The site on the Cren protein of Ignisphaera aggregans poses a mixed chemical problem: small nonpolar side chains and exposed backbone lie among acidic and basic groups, so a binder must cover the former without leaving the latter badly paired. All structures and outcomes described here were computed, and none is an experimental measurement.

Target: MGLKHKKYIYVARADGYYVKIRVLKSRTDEESRYMVIGPKVREPPLNAQVIREDQLPDKIKTELYTV

Starting nanobody: EVQLVESGGGLVQAGGSLRLSCAASGRTDGLDSMGWFRQAPGKERTFVARIYFPSGHTYYADSVKGRFTISRDNAKNTVYLQMNSLKPEDTAIYYCAAAEPGYRLGRFTYWGQGTQVTVSS

The predicted pose of the binder on its target:
């Protein structure tokens, strides 16, 4: 149903860009729960789930800006 | 509707400091963040800083980190941009922006008219 290792969402960066990430809900370590995919886009797809970057671990927040 | 008014721009020598203010008025209770952008002549508008509410978490463009500080006053309807160690490349029109979560999460919906900052060498 919801495949836990295949969930993709978008993160709203503070600068107004959006970045696709993958969520691996089975991971217990918070820093390994997220994989930054990219690229950055000005607008995510319609109906895409979006979260603010301040909800993510600092390591992931840093990675959002490498794409 | 929200109105944003910037002030505090001007002419300053390299190495100097300026403090910009952005006063928000209208239906401000729905805002989840405010920020600053800047636009140099002939260039695209670029991100400078953002502060999220109510947490107060701040984010900066790499080009200004360590030199600029965004802050919010205790009245919660005004944000400031303290700009220190100014360089000629900081010369731009600085725009205040604000976001509501009900539109598109993360998207800046409201924009001010801008205030000019000119840094001379």
């Amino acid at each position: 149903m919801g495949l836990k290792h295949k969930k993709y969402i978008y993160v709203a960066r503070a600068d107004g860009y959006y970045v696709k990430i993958r969520v691996l809900k089975s991971r217990t370590d918070e820093e390994s729960r997220y994989m930054v995919i990219g690229p950055k886009v000005r607008e995510p797809p319609l109906n895409a789930q979006v979260i603010r970057e301040d909800q993510l671990p600092d390591k992931i927040k840093t990675e959002l800006y490498t794409v | 509707e929200v109105q944003l008014v910037e002030s505090g721009g001007g002419l300053v020598q390299a190495g100097g400091s300026l403090r910009l203010s952005c006063a928000a008025s209208g239906r401000t209770d729905g805002l989840d963040s405010m920020g600053w952008f800047r636009q140099a002549p002939g260039k695209e508008r670029t991100f400078v800083a953002r502060i999220y509410f109510p947490s107060g978490h701040t984010y900066y463009a790499d080009s200004v980190k360590g030199r600029f500080t965004i802050s919010r006053d205790n009245a919660k309807n005004t944000v400031y941009l303290q700009m220190n160690s100014l360089k000629p490349e900081d010369t731009a029109i600085y725009y205040c922006a604000a976001a509501e979560p009900g539109y598109r999460l993360g998207r800046f919906t409201y924009w001010g008219q801008g205030t000019q900052v000119t840094v001379s060498s």

Residues are numbered sequentially along each chain, not by an antibody scheme. Mutations always belong to the nanobody. Each design was built on and compared with the incumbent, the best sequence up to that point.

## Design 1

Asp32→His + Arg50→Gly + Ser55→Tyr + Gly106→Lys spanned all three CDRs. Asp32 had formed a salt bridge with target Arg52, and Arg50 had hydrogen-bonded to the backbone of target Ala14; Ser55 and Gly106 only grazed the surface. The design was a far poorer predicted binder and could not be placed reliably. Lost polar contacts or added bulk could have been responsible.

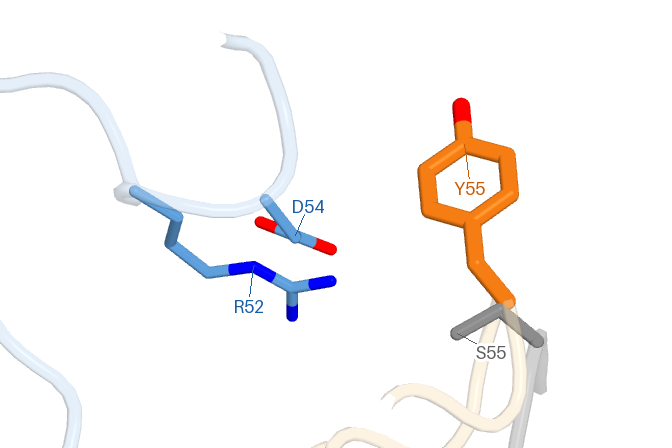
Ser55→Tyr, overlaid on the earlier pose near target Arg52 and Asp54, with the old side chain gray, the new one orange and target residues blue. The close-ups each come from a single predicted structure, whose polar contacts are dashed; the description keeps to bonds found in a majority of the models.

## Design 2

In Tyr52→Asp + Leu105→Val, the CDR2 tyrosine had rested against target Ala14 and Arg52, and the CDR3 leucine against target Val50, Ile51 and Arg52. The pair underperformed in silico. Asp52 gained a salt bridge to target Arg52 but lay near the like-charged target Asp54, while Val105 kept Val50 and the backbone hydrogen bond to target Tyr18. The new ion pair apparently did not offset repulsion and reduced packing.

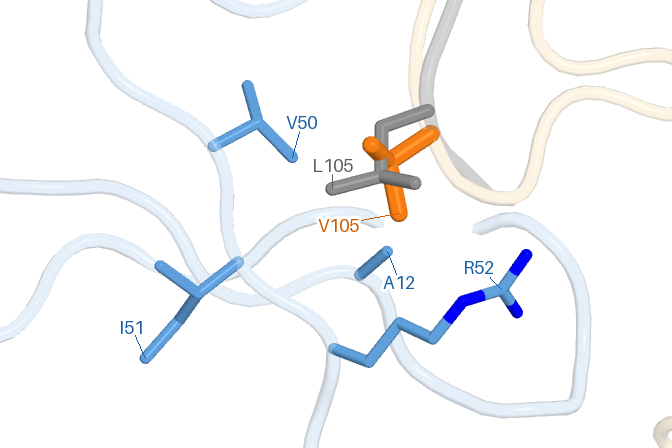
Leu105→Val beside target Val50, Ile51 and Arg52.

## Design 3

Arg50→Tyr + Tyr52→Ile + Tyr59→Lys + Phe108→Met replaced residues surrounding target Ala14. Tyr59 had also contacted target Glu53 and hydrogen-bonded to target Lys61. By the model, this design was much less likely to bind, and its pose was uncertain. Remodelling so much of the pocket around Ala14 may have spoiled the fit.

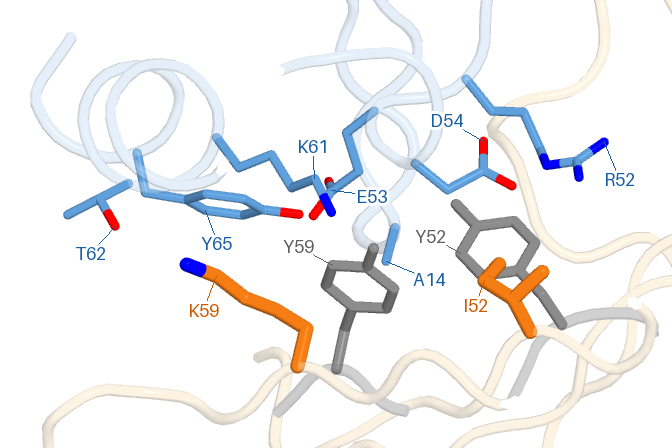
Tyr59→Lys + Tyr52→Ile near target Ala14, Arg52, Glu53 and Lys61.

## Design 4

Arg50→Ile + Phe53→Gln + Ser55→Gly + Tyr59→His was confined to CDR2. Arg50 and Tyr59 had flanked target Ala14, whereas Phe53 and Ser55 only brushed target Arg52 and Asp54, respectively. The set was predicted to diminish binding sharply, and no dependable complex emerged. Isoleucine cannot supply arginine's side-chain hydrogen bond, one of several possible causes.

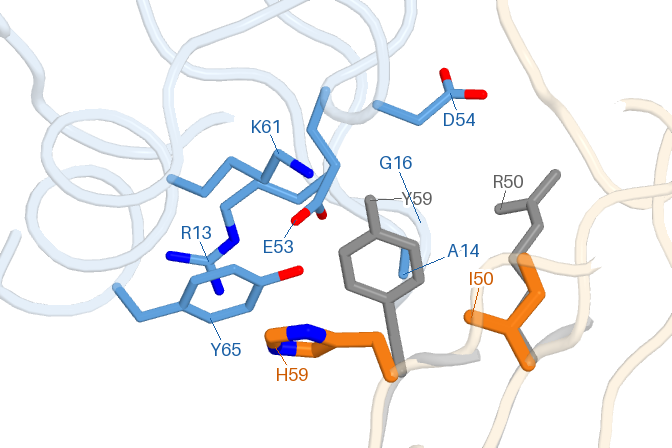
Tyr59→His + Arg50→Ile, overlaid on the earlier pose near target Ala14, Glu53 and Lys61.

## Design 5

Ser55→Asn + Leu105→Val altered a serine at the edge of target Asp54 and the leucine lying over target Val50, Ile51 and Arg52. This design outperformed the starting sequence in silico and became the incumbent. Asn55 hydrogen-bonded to target Asp54, probably because its amide reached farther than the serine hydroxyl. The backbone of binder Phe53 also bonded to target Arg52, and binder Arg104 shifted its hydrogen bond from the backbone of target Pro44 to that of Leu46. Val105 again retained Val50 and Tyr18, which suggests Asp52 as the liability in design 2.

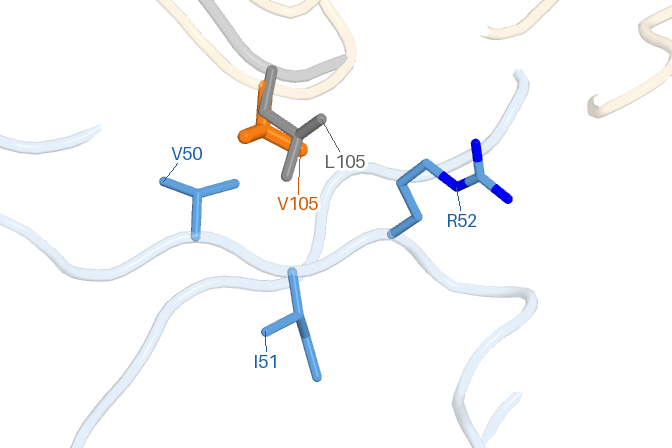
Leu105→Val alongside target Val50, Ile51 and Arg52.

## Design 6

Phe53→Trp + His57→Met + Tyr59→Val + Arg107→Ile changed three CDR2 residues that together engaged target Arg52, Glu53, Asp54 and Lys61, and a CDR3 arginine paired with target Glu43. The result was a much poorer predicted binder with no trustworthy pose. Nonpolar replacements plausibly suited these charged neighbours badly.

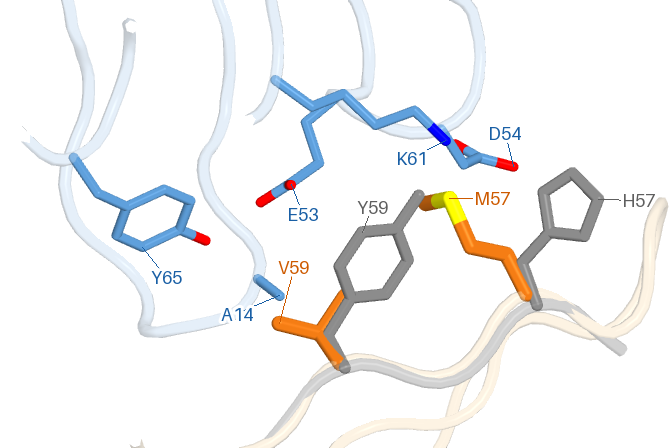
Tyr59→Val + His57→Met, overlaid on the earlier pose near target Glu53, Asp54 and Lys61.

## Design 7

Gly106→Phe put a ring at a CDR3 position that had lightly contacted target Ala12 and Tyr18. This alone made binding far less likely, by the model, and left the complex ill defined. There may have been no room for a large side chain, or the loop may have needed glycine's backbone freedom.

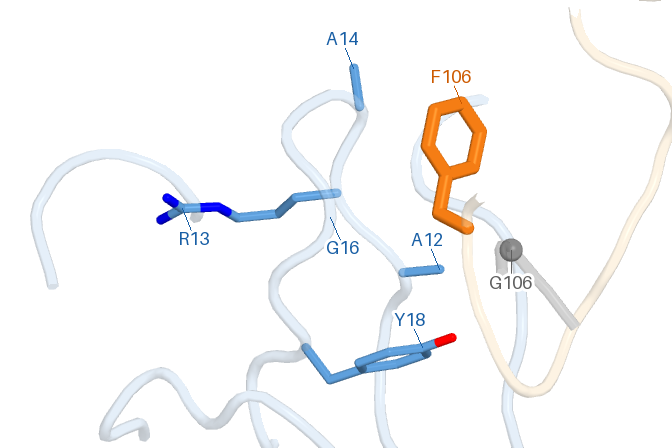
Gly106→Phe near target Ala12, Gly16 and Tyr18.

## Design 8

Tyr52→Arg replaced the ring lying against target Ala14, Arg52 and Asp54. It underperformed severely in silico. The new arginine and binder Arg50 both sat near target Arg52, which lost its hydrogen bonds to the backbone of binder Asp32 and Phe53. Crowded positive charge was the likely cause, although losing the ring may also have mattered.

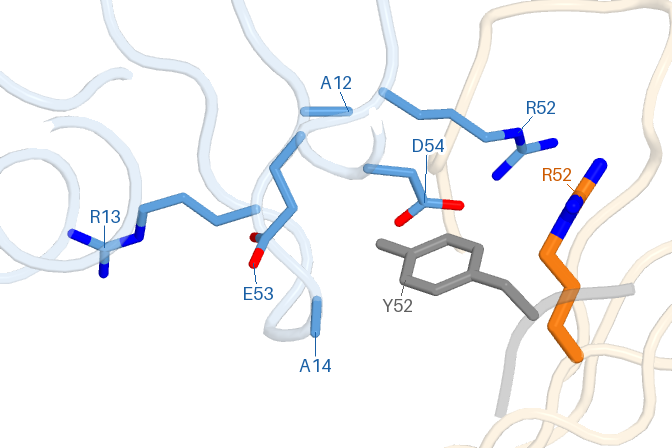
Tyr52→Arg near target Ala14, Arg52 and Asp54.

## Design 9

Val105→Ile enlarged the residue that touched target Val50 and bonded through its backbone to target Tyr18. Predicted binding was essentially unchanged, and the incumbent stood. Isoleucine kept both interactions, so its extra carbon seemed to add little.

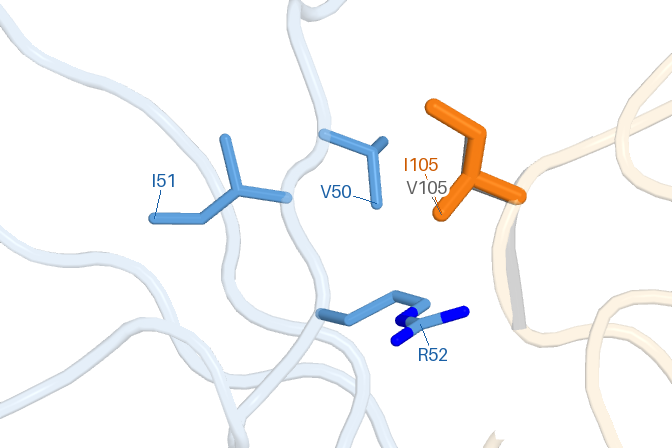
Val105→Ile beside target Val50, Ile51 and Arg52.

## Design 10

Val105→Ala + Phe108→Ile shrank the side chain contacting target Val50 and another at the fringe of target Ala14. The pair was predicted to diminish binding greatly, with no reliable placement. Alanine may have been too small to cover Val50, or the phenylalanine may have supported CDR3.

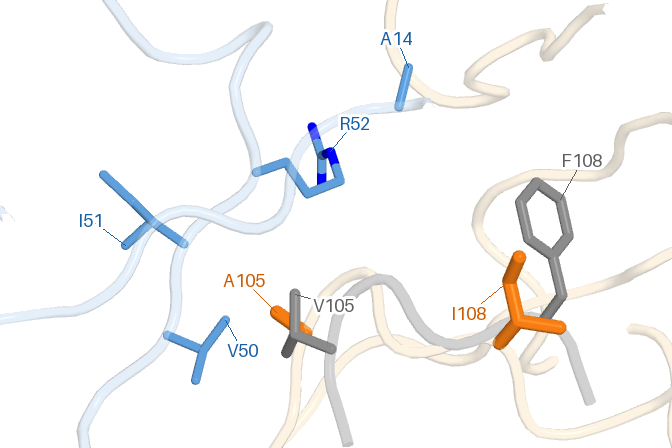
Val105→Ala + Phe108→Ile near target Ala14 and Val50.

## Design 11

Arg104→Ile removed a CDR3 side chain that lay along target Tyr18, Pro44 and Leu46 and hydrogen-bonded to the backbone of target Pro45 and Leu46. The design was a far poorer predicted binder, and its pose was unresolved. This target loop probably called for a long side chain able to donate hydrogen bonds to carbonyls, which isoleucine cannot do.

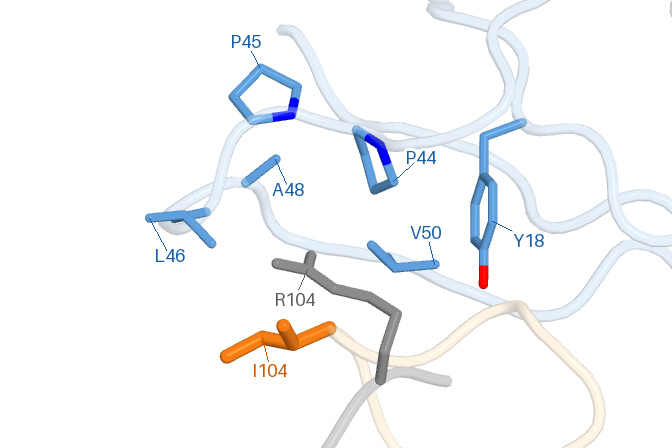
Arg104→Ile, overlaid on the earlier pose near target Tyr18, Pro44, Pro45 and Leu46.

## Design 12

In Tyr59→Val + Arg107→Pro, the tyrosine had spanned target Ala14, Glu53, Asp54 and Lys61. The arginine had paired with target Glu43 and bonded through its backbone to target Tyr18. The model judged binding much less likely. Val59 reached only target Ala14 and Tyr65, and Pro107, lacking both charge and a backbone NH, merely skimmed Tyr18. Either loss could explain the decline.

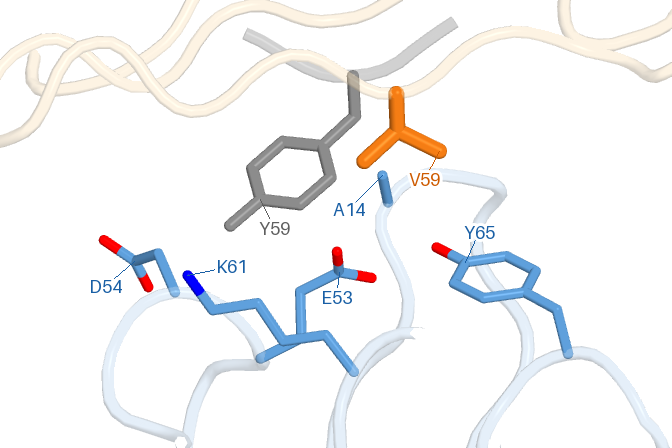
Tyr59→Val near target Ala14, Glu53, Lys61 and Tyr65.

## Design 13

Asp32→Gln + Phe108→Ile changed the CDR1 salt-bridge partner of target Arg52 and the ring bordering target Ala14. The design underperformed by a wide margin in silico. Gln32 made little contact with Arg52, Ile108 made no stable contact, and several CDR2 interactions disappeared. Removing this acidic partner may have hurt, but Phe108→Ile, shared with design 10, was equally suspect.

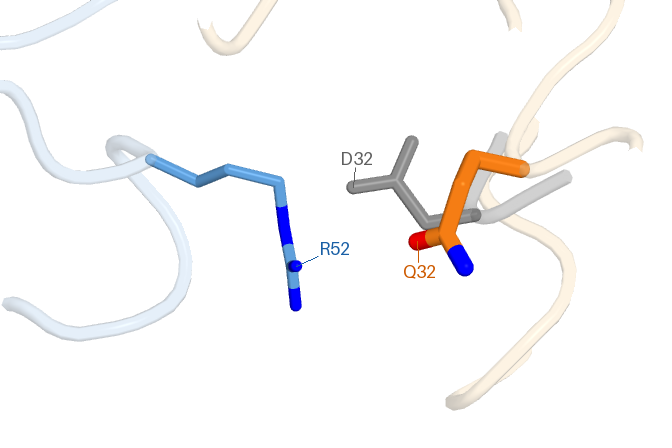
Asp32→Gln beside target Arg52.

## Design 14

Asp32→Gly + Tyr52→Phe + Tyr59→Phe + Tyr103→Trp removed the acid paired with target Arg52 and the hydroxyls of both CDR2 tyrosines flanking target Ala14. It also enlarged a residue grazing target Leu46. Predicted binding diminished steeply, and the pose was unreliable. Retaining aromatic rings was not enough, perhaps because polar links such as that from binder Tyr59 to target Lys61 were no longer possible.

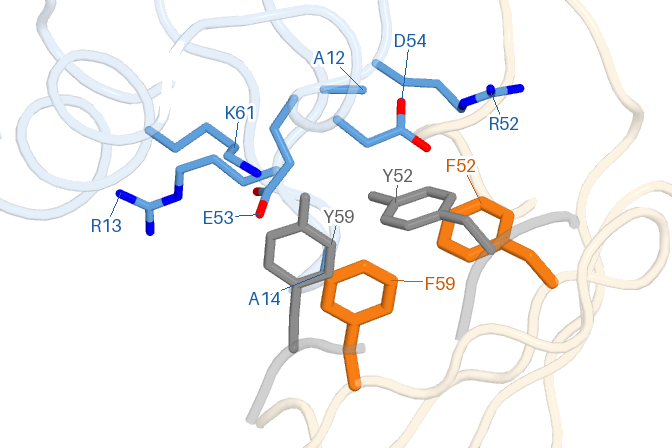
Tyr59→Phe + Tyr52→Phe near target Ala14, Arg52, Asp54 and Lys61.

## Design 15

Pro54→Asp introduced an acid at a CDR2 position with no persistent target contact. It was predicted to boost binding and was carried forward. Binder Asp54 formed a salt bridge with target Arg52, which apparently outweighed its proximity to target Asp54 and some lost packing by binder Tyr52. Unlike design 2, this added the charge while keeping the tyrosine.

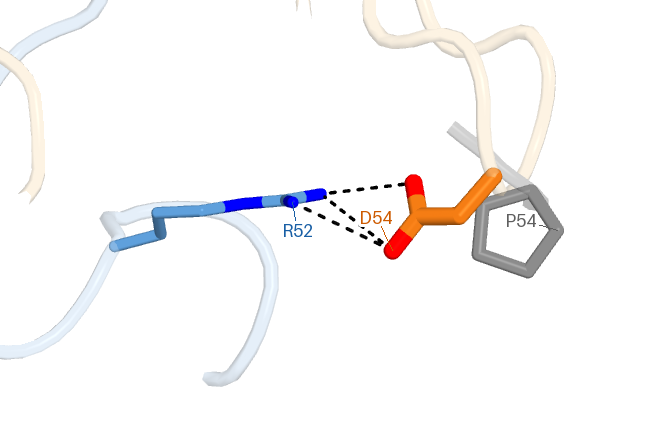
Pro54→Asp beside target Arg52.

## Design 16

Asp32→Glu + Ala99→Ser + Pro101→Ile + Tyr103→Gly lengthened the CDR1 acid paired with target Arg52 and changed three CDR3 residues that had no lasting target contact. The design was a better predicted binder and became the incumbent. Glu32 only brushed Arg52, and the other three stayed off the target, so their contacts did not explain the gain. Binder Val105 now reached target Arg52 and binder Phe108 met target Gly16, suggesting that CDR3 had settled differently.

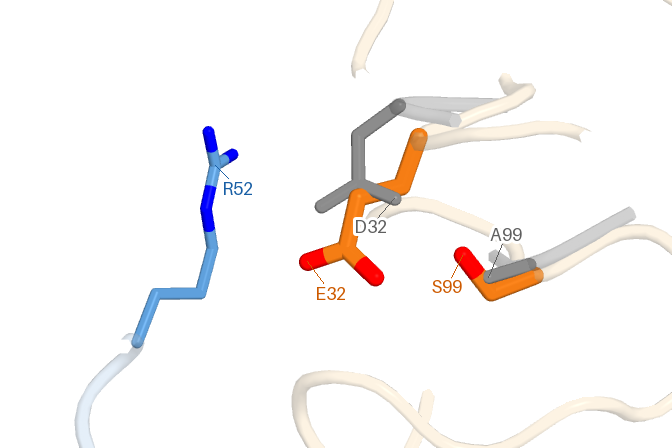
Asp32→Glu + Ala99→Ser, shown with target Arg52.

## Design 17

Val105→Pro constrained the residue contacting target Val50 and Arg52 and bonded to target Tyr18. It performed about equally in silico and was not retained. Pro105 kept Val50 and the backbone hydrogen bond, presumably through its carbonyl. It lost contact with target Arg52, which gained a salt bridge to binder Glu32, so the changes may have balanced.

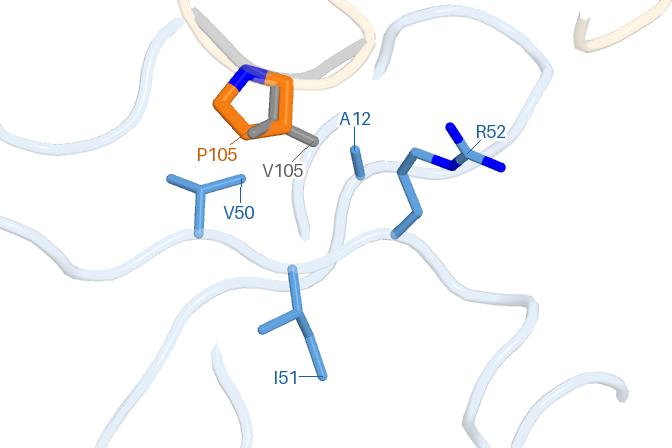
Val105→Pro near target Val50, Ile51 and Arg52.

## The resulting nanobody

Design 16 was the best overall, a far better predicted binder than the starting sequence, with a confidently modelled interface. It combined the mutations of designs 5, 15 and 16.

Sequence: EVQLVESGGGLVQAGGSLRLSCAASGRTDGLESMGWFRQAPGKERTFVARIYFDNGHTYYADSVKGRFTISRDNAKNTVYLQMNSLKPEDTAIYYCAASEIGGRVGRFTYWGQGTQVTVSS

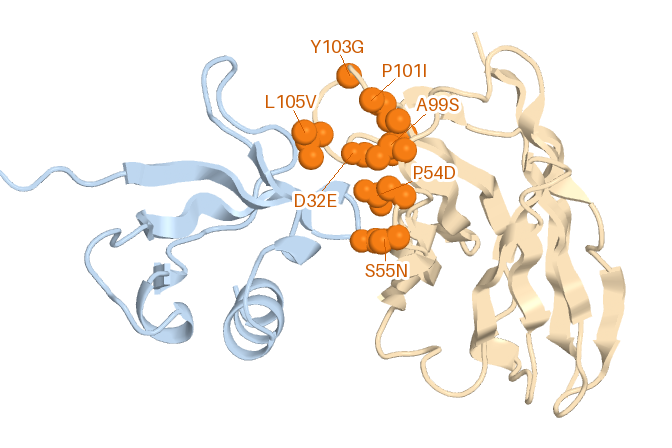
The final complex, with the target pale blue, the nanobody pale orange and side chains differing from the start as orange spheres.

The predictions favored a CDR2 that met target Arg52 with the ring of Tyr52 and an acid at position 54, and met target Asp54 with hydrogen-bonding Asn55 and Tyr59. Binder Phe47, Arg50 and Tyr59 covered target Ala14, although mutations at positions 50 and 59 were never tested alone.

In CDR3, they favored Arg104 against the target Pro44–Leu46 loop and a moderately sized nonpolar residue at position 105 over target Val50, where valine, isoleucine and proline were comparable. The better designs also kept Gly106, Phe108 beside target Gly16, and Arg107 paired with target Glu43, with the backbone at positions 105 and 107 bonded to target Tyr18. The predictions argued against a charged residue at binder position 52, bulk at 106, and nonpolar replacements for side chains that satisfied the target's charges and exposed backbone.